A surface that mixes charged side chains with small nonpolar ones poses a double problem: a binder must compensate for the water it strips from each charge while fitting closely against the hydrocarbon nearby. This site, on a GntR-family regulatory protein from Micromonospora, presents arginines, a lysine and an aspartate among alanines, prolines and a valine.

Target sequence: MTPVPIPHSAQEIADDLTRRIGAGEFPRGARLPTYDALAVEYGSARRTVARAVDALKARGIVVGVPGSGTYVAEA

Starting antibody Fv: VH: EVQLVQSGAEVKKPGASVKVSCKASGYTFTDGVIHWVRQAPGQGLEWIGGILPENDKTFYRRKFQGRVTMTADTSTSTVYMELSSLRSEDTAVYYCARFDDEDTDEEYWGQGTLVTVSS VL: DVQVTQSPSSLSASVGDRVTITCRSSESLSEGLAFLAFSWYLHKPGKAPQLLIYEASTRASGVPDRFSGSGSGTDFTLTISSLQPEDFATYYCQQELAVKSTFGQGTKVEIK

Folding the sequences together gives this model.
């Protein structure tokens, strides 16, 4: 069986990631999956994932570390 | 600054293989998929596939499945695309590209590699 | 694999003309969400493709506001409100989902 991807909006991805972080799937200080890995997971374009993560950065939920990745904020 | 620098032009006979390299600099090599796109003379852009160097996961257009192999060498920050069983229809300019950077909203494309398949 | 059908294949226009190019996706995943994966590119000979529009309607950085995109369901449109001399090029739509990408066949915009 080959499931057909259902693309998620940037807001839906941001909301779902917020829920997953709050549920402890990604502990404080943990690295999130890469944008391309998240794009596969949500059936979305990489740029849509990038916008979702930007929303999380703006809310202080995650922090980008240039050249290293995106991490769940410690505080 | 992000750069993608490709290997030089190739001339091949039908039935041969070609391996094109794409060396990345200016970003973390493992953070995103490197895509391969070609353009045959007088034709449009055609996506071939991509590779995520983080885990060597590959994504191939069905048309190329079985003829294309993409690999990554993290020690040299280089991806390779090998296309086998070449035909004259494979004559094209081959580009590597990074469609998005995690740190910016910019796309980066290599300079292109002309592959000519002729008898 | 997703198919993307672009029209027209070519057109002739004069500076100042309004130009409209359309694309249709073959896959109706979720009509309200498919547009999020759509982009438009400009491509000139000897240069790498240039991103113009992403998520169907958002202009990329540095792209003039004469370029606009719109779309609903499976149909998407690029509009150039007043064609400039630098806009004569080939235009491509692209749908990208879960890494996999599909380009339309291109629209060559030529000087009349």

Residues are numbered sequentially along each chain. All structures and outcomes are computed rather than measured, with each mutation's effect inferred from the predicted interface.

## Variant 1

Heavy-chain Val33 to Met in CDR-H1, with light-chain Leu29 to Ile in CDR-L1, gives a predicted loss. Neither this variant nor the starting design can be placed reliably on the target, so contacts offer no explanation.

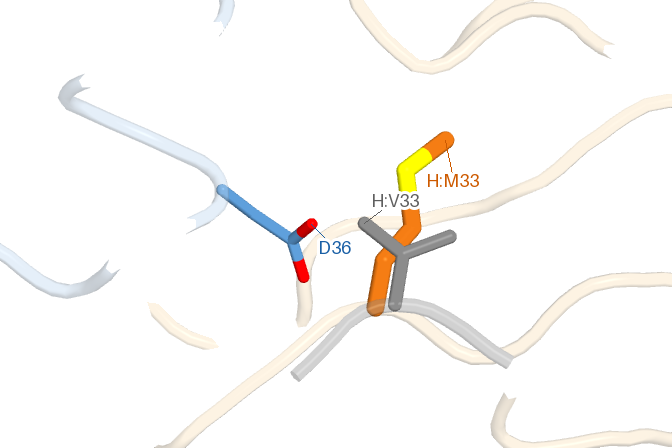
Heavy-chain Val33 to Met near target Asp36, with the old side chain gray, the new one orange and target residues blue. Here and below, any dashes link polar atoms that lie close in one sampled model; the text counts only contacts that most of the models share.

## Variant 2

With heavy-chain Thr28 to Leu in CDR-H1 and light-chain Leu97 to Ser in CDR-L3, predicted affinity is lower than at the start. One loop loses a hydroxyl and the other gains one, but the binding geometry is too uncertain to interpret.

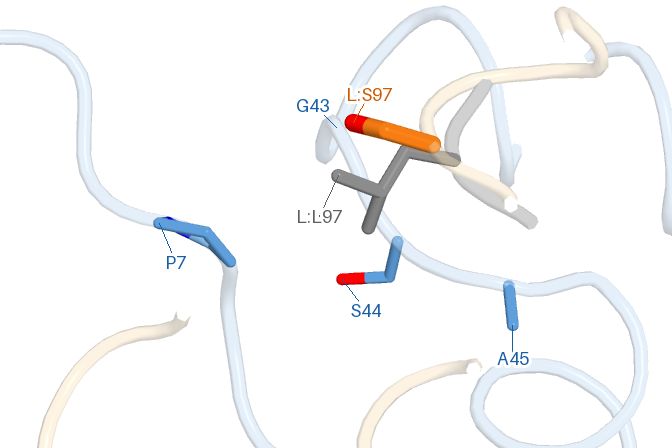
Light-chain Leu97 to Ser beside target Pro7, Gly43, Ser44 and Ala45.

## Variant 3

Heavy-chain Arg98 to Gln in CDR-H3 plus light-chain Ser30 to Asp in CDR-L1 is predicted to be deleterious. Both make the antibody more negative, though without a dependable complex the loss cannot be traced to charge.

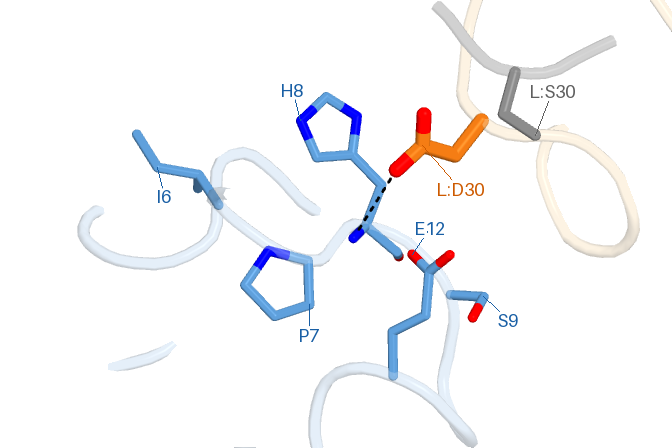
Light-chain Ser30 to Asp near target Pro7, His8, Ser9 and Glu12, with the old binder overlaid on the new pose.

## Variant 4

Heavy-chain Glu54 to Tyr in CDR-H2 accompanies heavy-chain Asp100 to Glu in CDR-H3, and predicted affinity falls. One acid becomes an aromatic ring and another lengthens, but what they touch remains unresolved.

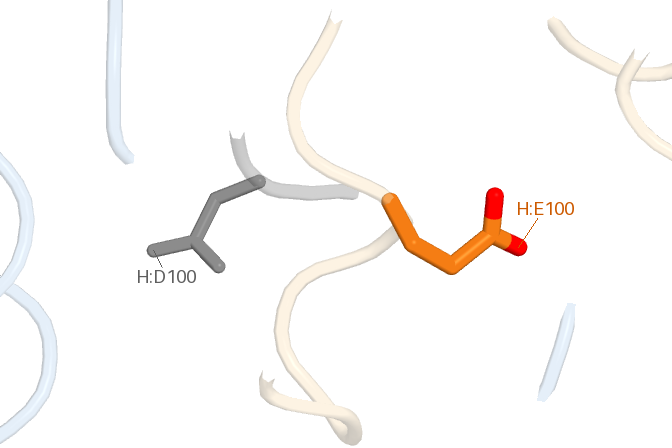
Heavy-chain Asp100 to Glu, with the old binder overlaid on the new pose and no target residue close enough to draw.

## Variant 5

Light-chain Ala37 to Trp in CDR-L1 and light-chain Glu96 to Trp in CDR-L3 together bring a predicted loss. The added bulk leaves the docking unsettled, and the starting design remains the running best.

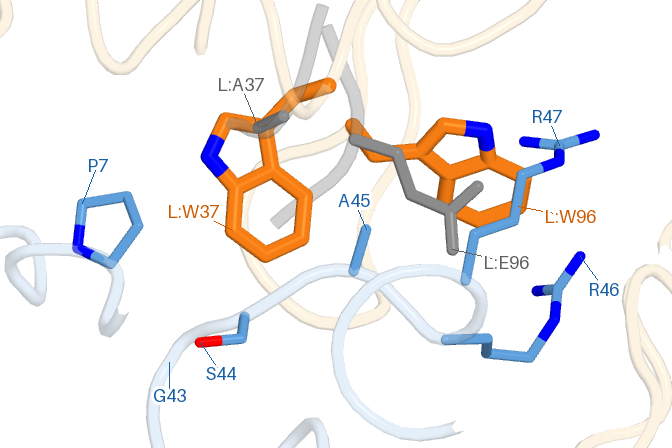
Light-chain Ala37 to Trp and Glu96 to Trp, with target Pro7 and Gly43 through Arg47.

## Variant 6

Heavy-chain Asn55 to Leu, in CDR-H2, is predicted to be beneficial and is carried forward. The antibody now has a defined placement, with the leucine resting against target Ala37 and Val40. These helical residues offer hydrocarbon side chains, which probably suit leucine better than an amide that needs hydrogen-bond partners.

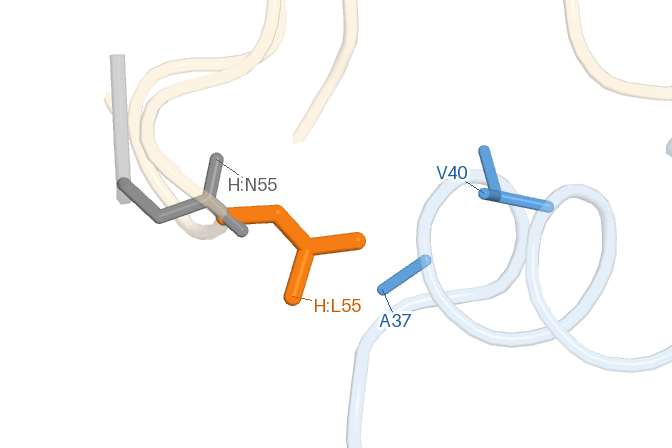
Heavy-chain Asn55 to Leu beside target Ala37 and Val40, with the old binder overlaid on the new pose.

## Variant 7

Light-chain Phe35 to Lys, in CDR-L1, yields a large predicted gain and joins the running best. Neither residue touches the target consistently, so the effect appears indirect. Heavy-chain Glu102 gains a salt bridge to target Lys57 and heavy-chain Thr104 a backbone hydrogen bond to target Arg47, while light-chain Leu97 leaves target Pro7. Replacing a hydrophobic ring with a flexible, charged side chain may let the loops settle differently, though the contacts do not show how.

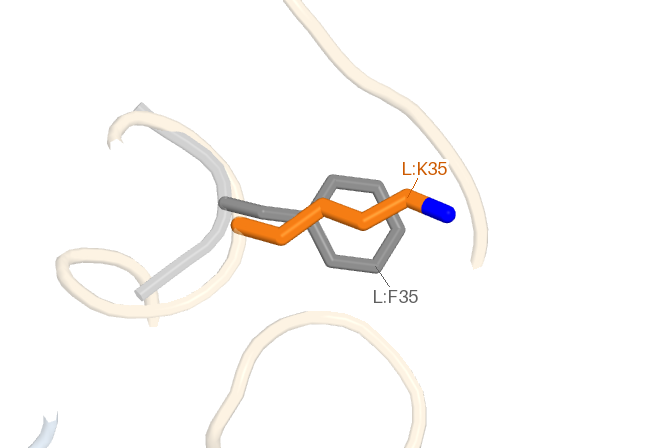
Light-chain Phe35 to Lys, with no target residue close enough to draw.

## Variant 8

After light-chain Leu97 to Phe, predicted affinity falls sharply. Leucine lies against target Ser44 and Ala45, whereas phenylalanine keeps Ser44 but exchanges Ala45 for Pro7. The rigid ring may fit poorly along this target loop. Leucine stays.

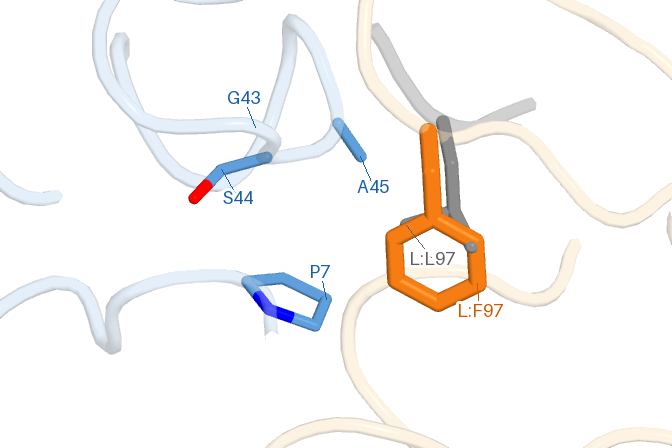
Light-chain Leu97 to Phe beside target Pro7, Gly43, Ser44 and Ala45.

## Variant 9

Heavy-chain Glu54 to Tyr, now paired with heavy-chain Phe99 to Glu in CDR-H3, produces a large predicted loss. Glu54 touches and hydrogen-bonds to target Thr34, while tyrosine finds no lasting contact. Glu99 still lies against target Arg46, as phenylalanine does, and adds a salt bridge to it. Elsewhere, heavy-chain Leu55 loses its packing against target Ala37, as does heavy-chain Asp101 against target Tyr35. The new charge pair apparently cannot offset these losses, although neither mutation can be blamed alone.

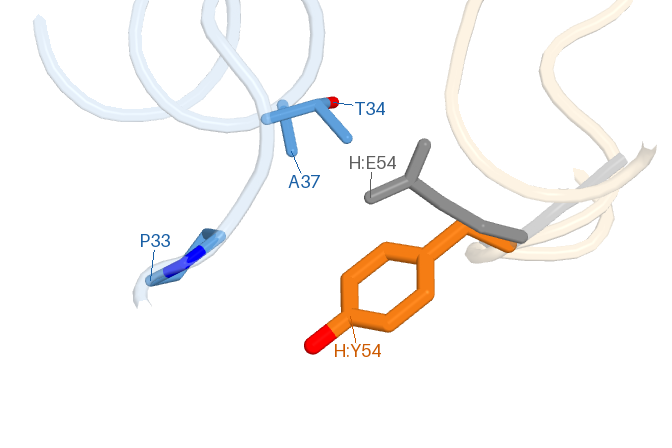
Heavy-chain Glu54 to Tyr near target Pro33, Thr34 and Ala37.

## Variant 10

With light-chain Gly32 to Glu in CDR-L1 and light-chain Ser101 to Leu in CDR-L3, predicted affinity rises, and both enter the running best. Where glycine has no regular partner, glutamate forms a salt bridge with target Arg51. Position 101 makes no persistent contact either way.

Heavy-chain Phe99 also gains a backbone hydrogen bond to target Arg46, and light-chain Val99 meets target Asp36 and Val40. Meanwhile heavy-chain Lys57 leaves target Val40, and light-chain Leu97 leaves target Ser44. The salt bridge is a plausible contributor, but the mutations are not tested separately.

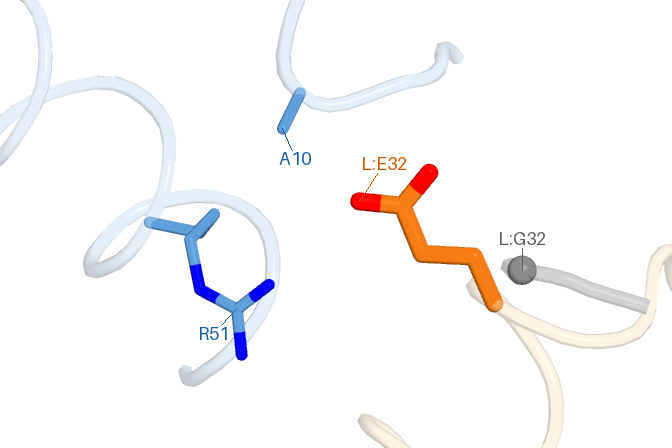
Light-chain Gly32 to Glu near target Ala10 and Arg51.

## Variant 11

Heavy-chain Val33 to His, combined with light-chain Val99 to Arg in CDR-L3, is predicted to be strongly deleterious. Histidine still touches target Asp36 but lacks the backbone hydrogen bond that valine makes to it. Arginine replaces packing against Asp36 with a salt bridge, keeps target Val40 and reaches Ala39.

Heavy-chain Asp101 gains a backbone hydrogen bond to target Arg46, and light-chain Leu97 meets target Pro7. However, heavy-chain Phe99 loses its hold on Arg46, and heavy-chain Glu54 its bond to the target Thr34 backbone. The larger side chains may crowd the region around Asp36 and displace their neighbours.

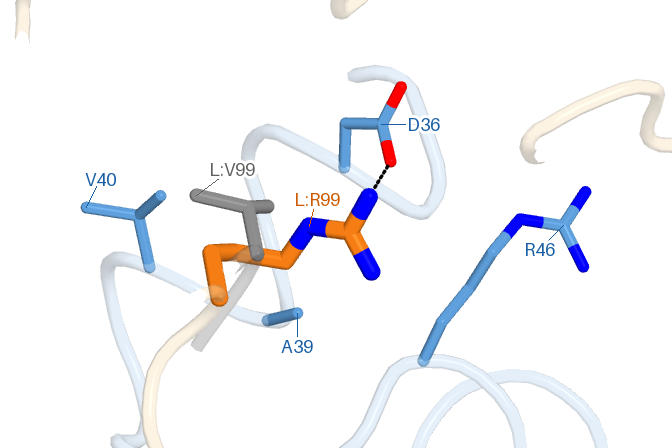
Light-chain Val99 to Arg among target Asp36, Ala39, Val40 and Arg46.

## Variant 12

Heavy-chain Glu106 to Gly in CDR-H3 with light-chain Leu33 to Glu in CDR-L1 is predicted to be neutral, and neither is kept. Position 106 has no stable target contact in either form, while light-chain residue 33 shifts from target Ser9 to Pro7. Heavy-chain Thr104 loses packing against target Tyr35 and Arg47, which may be dispensable or compensated here.

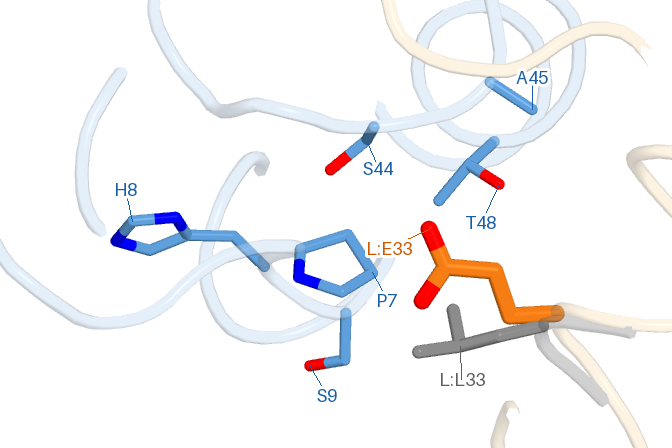
Light-chain Leu33 to Glu near target Pro7, His8, Ser9, Ser44, Ala45 and Thr48.

## Variant 13

For heavy-chain Val33 to Gly together with heavy-chain Phe99 to Arg, predicted affinity is lower. Glycine preserves the backbone hydrogen bond to target Asp36 but has no side chain to pack there. Arginine forms a salt bridge with Asp36 and still touches target Arg46, but loses the backbone bond to Arg46 and puts a positive charge beside it.

Heavy-chain Asp101 loses its salt bridge to Arg46, and light-chain Glu96 approaches the similarly charged Asp36. Heavy-chain Asp31 and Leu52 leave target Thr34 and Ala37 respectively, though light-chain Leu97 regains target Ser44. Repulsion and looser packing probably both contribute.

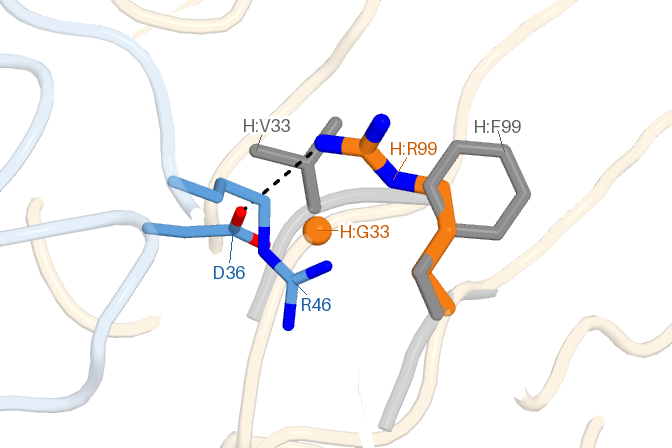
Heavy-chain Phe99 to Arg and Val33 to Gly beside target Asp36 and Arg46.

## Variant 14

Light-chain Leu97 to Met leaves predicted affinity about the same, so leucine is retained. Methionine keeps the contact with target Ala45 and adds Pro7 and Ser44, without evident benefit. Its flexibility may explain why it is tolerated where phenylalanine, on an earlier running best, is not.

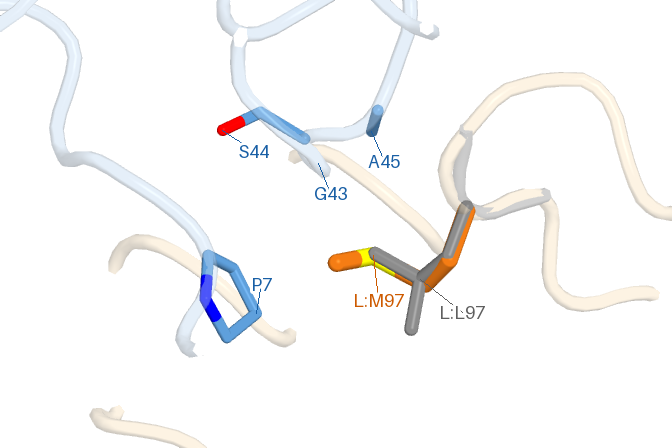
Light-chain Leu97 to Met beside target Pro7, Gly43, Ser44 and Ala45.

## Variant 15

Light-chain Val99 to Ile is predicted to be neutral and is not carried forward. Both side chains sit against target Asp36 and Val40, suggesting room for an extra carbon. Heavy-chain Glu102 loses its hydrogen bond to target Thr70 and heavy-chain Thr104 its contact with target Tyr35, at no clear net cost.

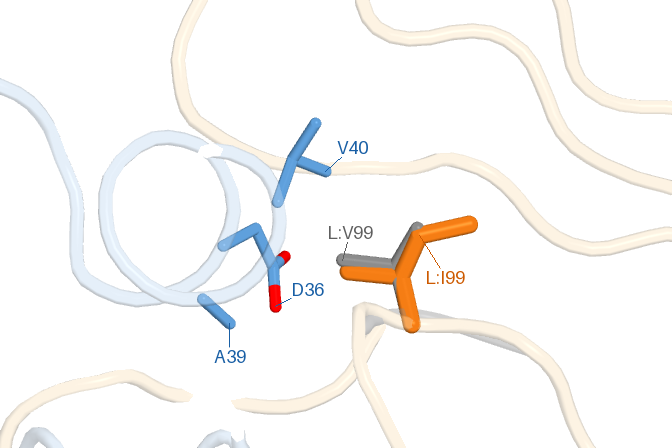
Light-chain Val99 to Ile near target Asp36, Ala39 and Val40.

## What the predictions favor

The best design overall is variant 10, with far higher predicted affinity than the start and a confidently modelled interface. It carries heavy-chain Asn55 to Leu and light-chain Gly32 to Glu, Phe35 to Lys and Ser101 to Leu.

Final sequence: VH: EVQLVQSGAEVKKPGASVKVSCKASGYTFTDGVIHWVRQAPGQGLEWIGGILPELDKTFYRRKFQGRVTMTADTSTSTVYMELSSLRSEDTAVYYCARFDDEDTDEEYWGQGTLVTVSS VL: DVQVTQSPSSLSASVGDRVTITCRSSESLSEELAKLAFSWYLHKPGKAPQLLIYEASTRASGVPDRFSGSGSGTDFTLTISSLQPEDFATYYCQQELAVKLTFGQGTKVEIK

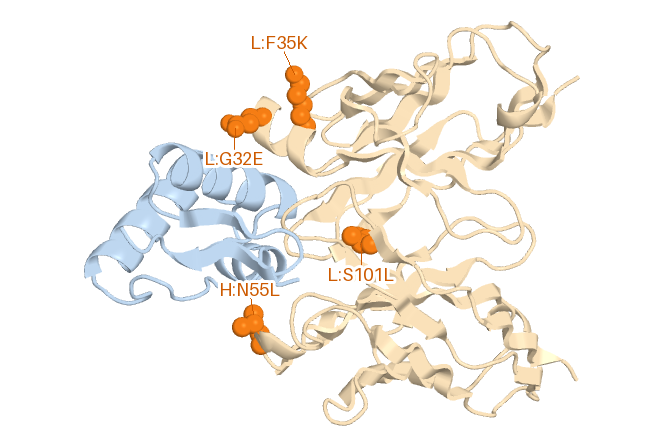
The final complex, with the target pale blue, the binder pale orange and side chains that differ from the start as orange spheres.

The predictions favor acids facing the target's basic residues. Heavy-chain Asp31, Asp101 and Glu102 pair with target Arg31, Arg46 and Lys57 respectively, and light-chain Glu32 and Glu55 share target Arg51. Packing and hydrogen bonds complement these charges: heavy-chain Phe99 and light-chain Glu96 hold target Arg46, heavy-chain Thr104 and light-chain Leu36, Ser39 and Tyr54 surround target Arg47, and heavy-chain Glu54 bonds to target Thr34.

The target helix bearing Ala37 and Val40 is best matched by aliphatic side chains, with leucine at heavy-chain 55 and valine or isoleucine at light-chain 99. Leucine or methionine suits light-chain 97 beside target Ala45. At light-chain 35, lysine is strongly favored over phenylalanine despite making no consistent contact.

The predictions disfavor phenylalanine at light-chain 97. Less certainly, since these mutations come in pairs, they also disfavor replacing heavy-chain Val33, putting tyrosine at heavy-chain 54, or placing a charge at position 99 of either chain. Around target Asp36 and Arg46, a new salt bridge appears to be a poor trade for the existing packing and hydrogen bonds.